Side-chain changes in a nanobody designed against a DUF2283 domain-containing protein from Bacillales

Target sequence: MRRKFSPVRSDNKIEYEFSGELVKVTYTALTIEENKGFPVTIIETETTDIFDFSKFPNGEAVVSEIETTLSINPFISIKRINDVLELEVINYIEANATEEEKYPKWEEI

Starting nanobody (VHH) sequence: QVQLVESGGGLVQAGGSLKVSCAASGRTFRFLILAWFRQAPGKEREFVSGIYTDGDAYYADSVKGRFTISRDNTKNTVSLQMDSLKPEDTAVYYCAARSASVRLSTNPDDYRYWGQGTQVTVSS

Folding the sequences together gives this model.
Amino acid sequence: MRRKFSPVRSDNKIEYEFSGELVKVTYTALTIEENKGFPVTIIETETTDIFDFSKFPNGEAVVSEIETTLSINPFISIKRINDVLELEVINYIEANATEEEKYPKWEEI
Amino acid sequence: QVQLVESGGGLVQAGGSLKVSCAASGRTFRFLILAWFRQAPGKEREFVSGIYTDGDAYYADSVKGRFTISRDNTKNTVSLQMDSLKPEDTAVYYCAARSASVRLSTNPDDYRYWGQGTQVTVSS
């Protein structure tokens, strides 16, 4: 299968675990809780979902119709071309991201 | 969005046969996993049968060998052929769908898209 990380600037975190055509996605949202009497509290909320593309047919999905328990849709594009699965997914990057992170390429995995 | 519409329900005598069908609207049918659930009065909705995009089919034990699920990706339909019907098969039959980005599930809470149902009544 092929994968591309599409860069998005965010303080949130997203992590991917690829095992064949199974994809485990872990999303960590940062929430700032303002307390009237200082200090400011930062809360991390972690959620996980598992996707199985082993039965995904040749063609391109409508990504807005993908079902997830996450509060965000991690997929930018989902397609299978000549039996090869191709996934483009969000990659949260920091302000000091490397050139590789800013300008990702399709990778075989 | 996917819209699902069931048809083909009715009254049949025990030992008889009936075919229910579900038509899907929209261009995404070929990317759907499809399932039939049923609900008898006073009971919870239960899994009957499901089918992957490639035609791999699964059945609840109570219907295995009597029911056959099939799909037609050119007509955007899924069908359930029900043979050797029993009075306990009496229920509203629902078509449900989920994306081929996940596995088939026997839990109705895992399905995003539902039809309005078709009544099947098996008289003794």

The site spans target residues D49 to E67, where acidic side chains lie among hydrophobic ones. In the starting design, the binder's CDR1 lies against target F56 to E60, V62 and E65, its CDR2 surrounds target K55, and its CDR3 reaches target D52, F53, F56, I66 and E67. Residues are numbered sequentially along each chain, without an antibody numbering scheme. All structures are predicted, and each effect comes from comparing computed interfaces, with nothing measured. Every step changes the binder and is judged against the incumbent, the best design so far.

Step 1, D56Y in CDR2, is expected to hurt greatly. Binder D56 forms a salt bridge with target K55, which a neutral tyrosine cannot keep. The variant has no reliable predicted pose, however, so it is uncertain whether that loss is the cause. The starting design remains the incumbent.

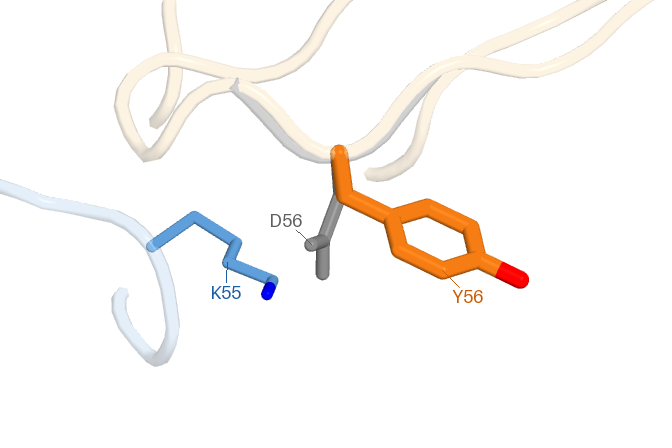
D56Y laid onto the earlier pose beside target K55, with the old side chain gray, the new one orange and target residues blue. Only one of the repeated predictions is pictured each time, with dashes for its possible hydrogen bonds; the text follows the consensus of the predictions, so the two can differ.

Step 2 combines F31M in CDR1 with S101F and D110R in CDR3, and the set is expected to hurt badly. Binder M31 keeps the phenylalanine's packing on target F56, P57 and G59 but loses E60. Binder F101 extends its reach to target F56, A61 and I78, while R110 gains a salt bridge with target D49. These mostly added contacts do not explain the decline, and the changes are dropped.

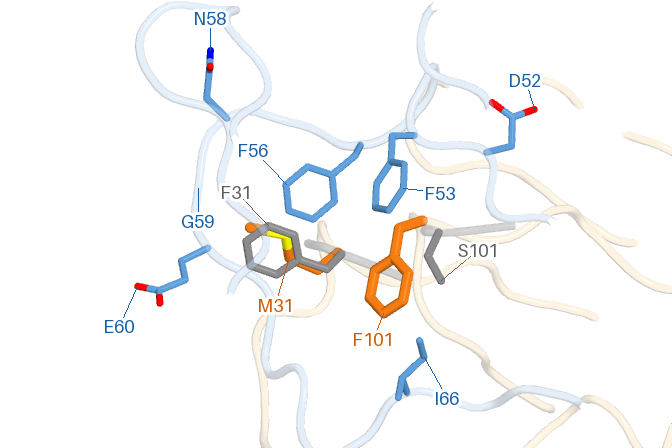
S101F and F31M with target D52, F53, F56, G59, E60 and I66.

Step 3 makes the CDR3 change V102Y, which is expected to help. The valine only grazes target I50, D52 and E67. The tyrosine packs against target D49, I50, F51 and E67, and hydrogen-bonds to D49 and the backbone of E67. A large ring with a polar tip plausibly suits this mix of hydrophobic and polar surface. The variant becomes the incumbent.

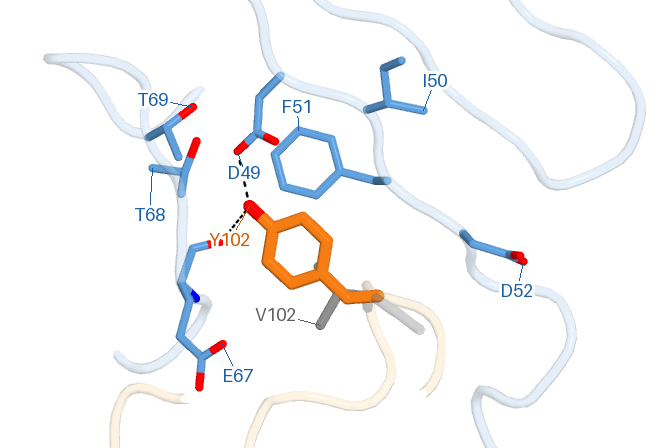
V102Y with target D49, I50, F51, D52 and E67.

In step 4, T53I in CDR2 and S101F are together expected to hurt. Binder I53 still rests on target P57 but lacks the hydroxyl to bond with the backbone of target K55. Binder F101 again reaches target F56, A61 and I78, while binder S99 loses its backbone hydrogen bond to target E67 and binder Y102 stops packing there. The bulky ring may displace its neighbors, though the two changes cannot be separated. Neither is kept.

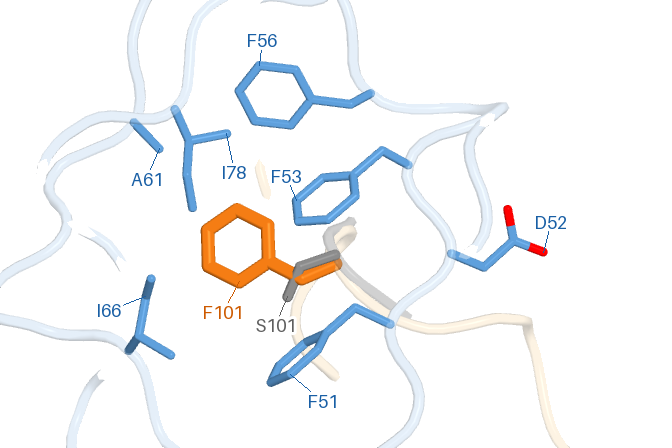
S101F with target F51, F53, F56, A61, I66 and I78.

Step 5 pairs F31R with Y102F and is expected to hurt severely. No dependable pose emerges. The first change puts a charge where a ring lay on target F56 and P57, and the second removes the hydroxyl available to target D49. Either could be responsible, and the incumbent stands.

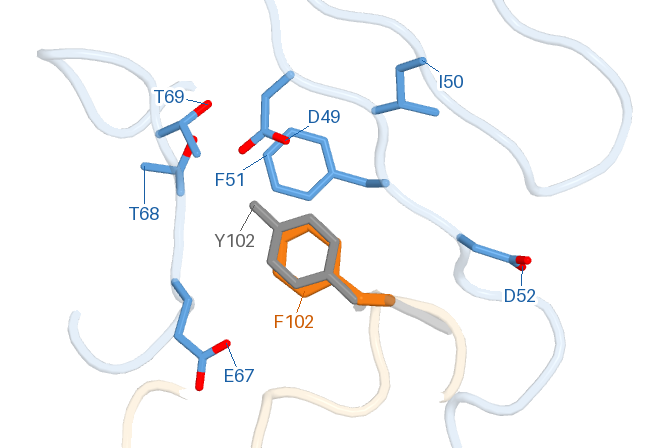
Y102F laid onto the earlier pose, with target D49, I50, F51 and E67.

For step 6, R98D and S101P in CDR3 are expected to hurt a great deal. The complex cannot be modelled with confidence. Binder R98 only brushes target E67, but an aspartate would bring like charge near it. Proline lacks a backbone NH and could disrupt the main-chain hydrogen bond between binder position 101 and target D52. Both explanations are conjecture, and both changes are discarded.

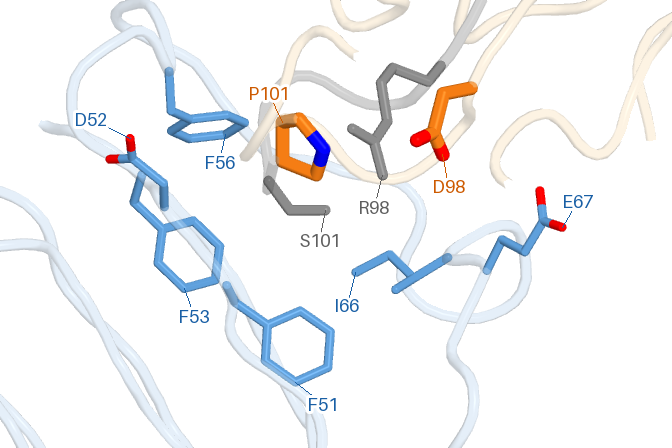
S101P and R98D with target D52, F53, I66 and E67.

Step 7, Y102N with R103H in CDR3, is expected to hurt substantially. Binder N102 gives up the tyrosine's packing and hydrogen bonds, bonding instead to the backbones of target I50 and D52. Binder H103 packs on target D52 as the arginine did, but is mostly uncharged and probably a weaker partner for an acid. Neither change can be singled out, and the incumbent is unchanged.

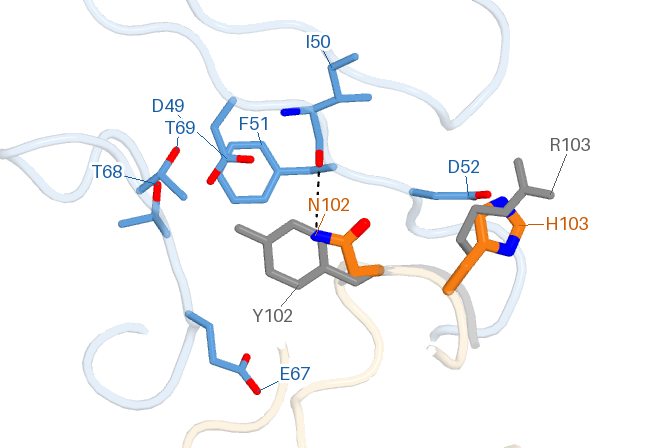
Y102N and R103H with target D49, I50, F51, D52 and E67.

Step 8 tests A100F alone in CDR3, and it is expected to hurt. The alanine touches target F56, whereas the phenylalanine also contacts F53, A61 and I66. Meanwhile binder F31 moves from target P57 and G59 toward A61 and V62, and binder R30 loses its hydrogen bond to the backbone of target N58. The ring appears to make room at the expense of CDR1, so A100 stays.

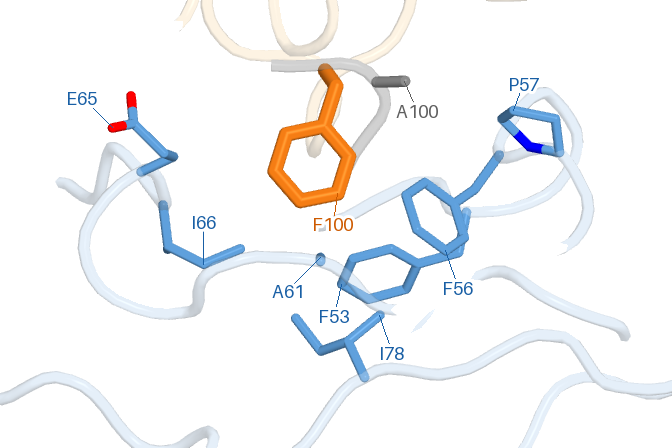
A100F with target F53, F56, P57, A61 and I66.

Step 9 brings together F31Y, Y52L and D54Y, which are expected to hurt heavily. In the incumbent, binder F31 covers target F56 to E60, binder Y52 and D54 pack on target K55, and D54 also pairs with its charge. That salt bridge is necessarily lost, but without a trustworthy pose the cause remains open. All three are dropped.

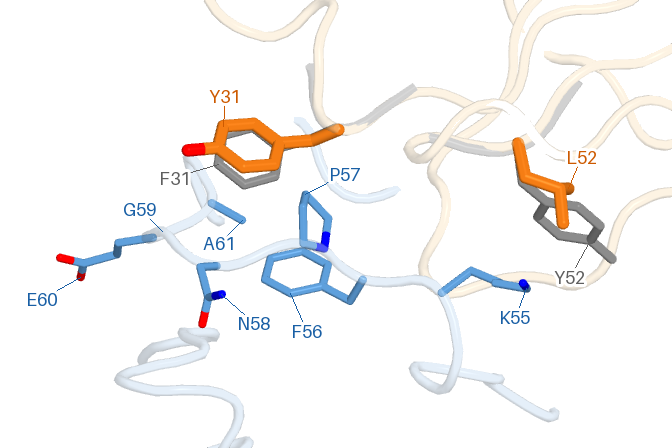
F31Y and Y52L laid onto the earlier pose, with target K55, F56, P57 and E60.

In step 10, T28S in CDR1 and Y102G are expected to help. Binder S28 hydrogen-bonds to target E65, which the threonine hardly touches in the incumbent. Binder G102 surrenders the tyrosine's contacts for a main-chain hydrogen bond with target D52. Binder R98 gains a salt bridge with target E67, and binder S99 engages target I66 and E67. Glycine may let the loop settle differently, although the credit could belong to either change. Both enter the incumbent.

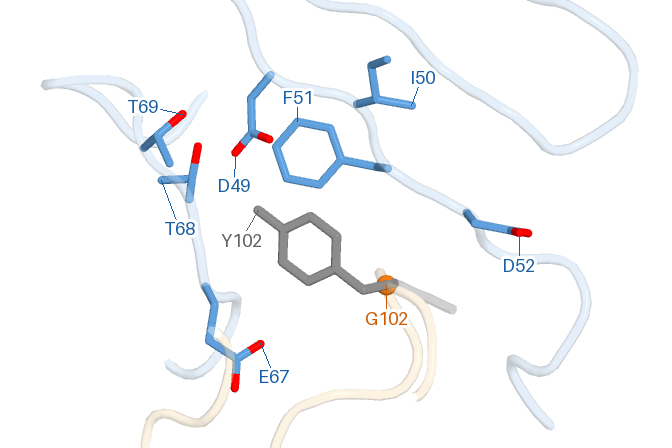
Y102G with target D49, I50, F51, D52 and E67.

Step 11 introduces S101D alone and is expected to hurt markedly. The aspartate retains the main-chain bond to target D52 and packs on target F51 as well as F53 and I66. Binder R98 loses its salt bridge with target E67. Placing a carboxylate among hydrophobic side chains on an acidic target is the likely cost, and the change is rejected.

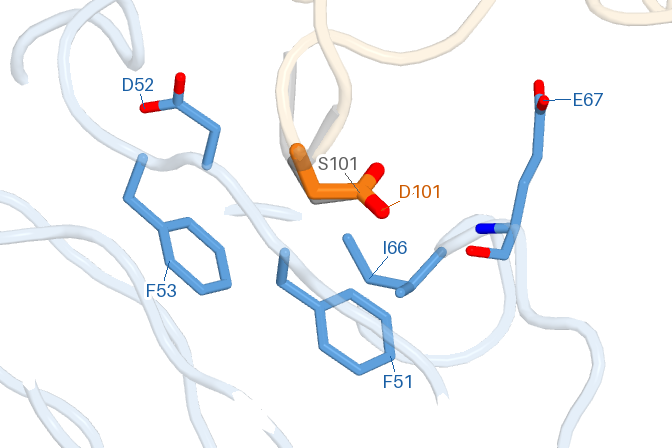
S101D with target F51, D52, F53, I66 and E67.

Step 12 combines Y52E, S101V and G102Y, and is expected to help. Binder V101 touches the same target residues as the aspartate did, but offers F51, F53 and I66 a small nonpolar group. The restored binder Y102 again packs on target D49, I50 and F51 and hydrogen-bonds to D49 and the E67 backbone. Binder E52 scarcely meets target K55, on which the tyrosine packed. Binder R103 gains contacts with target S54 and K55, despite the lysine's like charge, while binder R98 loses its salt bridge. No change is isolated, and all three are carried forward.

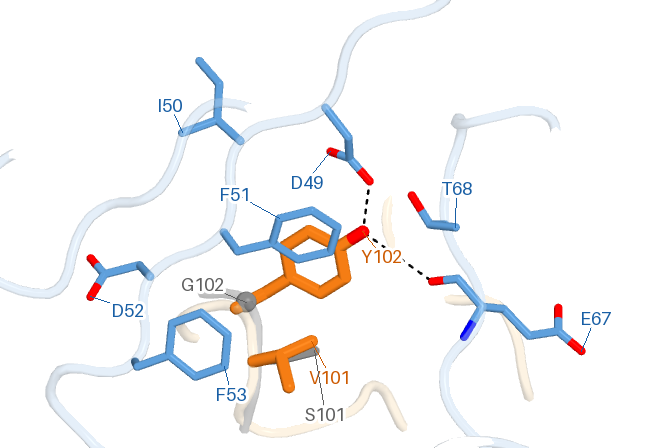
S101V and G102Y with target D49, I50, F51, D52, F53 and E67.

The step 13 changes, A100V, V101L and Y113F in CDR3, are expected to hurt. Binder V100 adds contact with target K55, and binder L101 reaches no new partners. Binder F113 lacks the hydroxyl that bonded to the backbone of target E65, and binder R103 loses its bond to target S54. Extra bulk seems a poor exchange for those hydrogen bonds, and the incumbent holds.

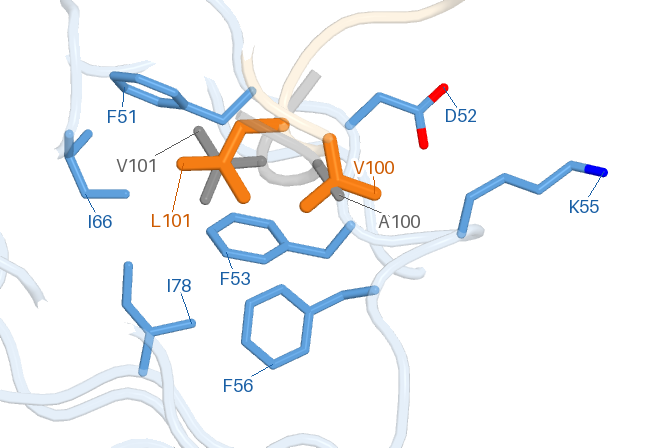
V101L and A100V with target F51, F53, K55, F56 and I66.

With S99Y and Y102L, step 14 is expected to hurt considerably. Binder Y99 packs on target E65 and I66 and bonds to the V62 backbone, where serine made little contact. Binder L102 touches target F51 and E67 but loses the tyrosine's hydrogen bonds. Binder A100 also leaves target F56, and binder R103 leaves target D52 and S54, suggesting that CDR3 shifts. Neither change is retained.

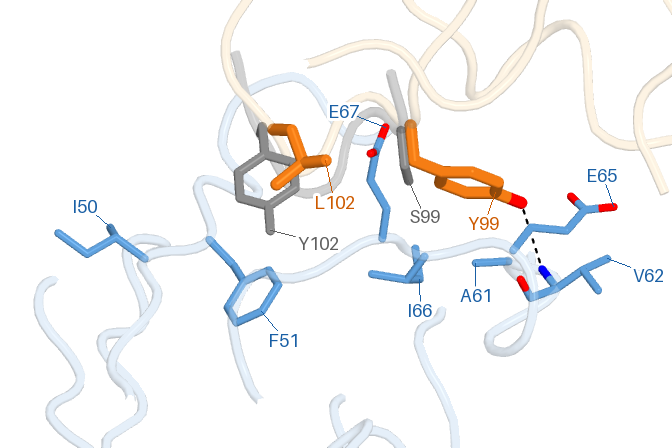
Y102L and S99Y with target F51, V62, E65, I66 and E67.

Step 15, comprising F31Y, T53Y and R112K, is expected to hurt. Binder Y31 trades target G59 for A61, and binder Y53 loses the threonine's bond to the target K55 backbone. Binder K112 gains a salt bridge with target E67, but binder R30 and A100 lose their holds on target N58 and F56. The losses apparently outweigh the new ion pair, so the set is dropped.

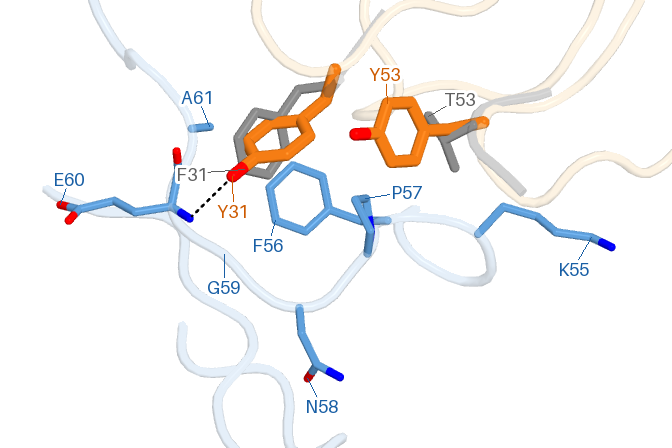
F31Y and T53Y with target K55, F56, P57, G59 and A61.

In step 16, S28D, R30K and D56Y are expected to make little difference. Binder D28 replaces a hydrogen bond to target E65 with like-charge proximity, while binder R27 gains a salt bridge there, perhaps compensating. Binder K30 preserves the bond to the target N58 backbone. Binder Y56 loses the salt bridge with target K55 without the large penalty of step 1, so that pairing is not required in every context. The incumbent stays.

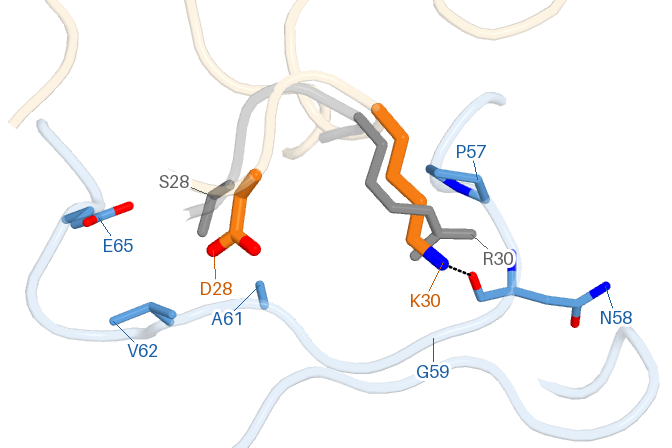
R30K and S28D with target N58, V62 and E65.

The best design overall comes from step 12 and differs from the start by T28S, Y52E, S101V and V102Y. Its interface is modelled with confidence and is predicted to be far better than the original.

Final sequence: QVQLVESGGGLVQAGGSLKVSCAASGRSFRFLILAWFRQAPGKEREFVSGIETDGDAYYADSVKGRFTISRDNTKNTVSLQMDSLKPEDTAVYYCAARSAVYRLSTNPDDYRYWGQGTQVTVSS

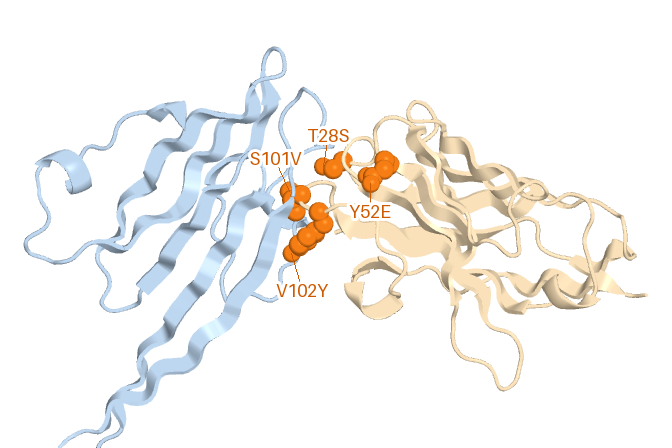
The final complex, with the target pale blue, the binder pale orange and side chains that differ from the start as orange spheres.

The predictions favor a binder whose CDR3 makes a main-chain hydrogen bond to target D52 from position 101, with a small uncharged side chain there, valine or serine, facing target F53 and I66. Position 100 does better as alanine than as phenylalanine. Tyrosine at 102 has the clearest support, combining packing on target I50 and F51 with hydrogen bonding to D49, although glycine also works alongside T28S. The best design further keeps binder F31 on the target F56 to E60 loop, hydroxyls at binder positions 28, 53 and 113 for target E65 and the K55 backbone, binder R103 at target D52, and binder D54 and D56 beside target K55. Evidence for most of these comes only from combined changes.

The predictions disfavor an acid at binder position 101 and, less certainly, proline or a large side chain there. They also disfavor added bulk that displaces neighboring residues, since a larger side chain can gain contacts while the modelled interface as a whole gets worse.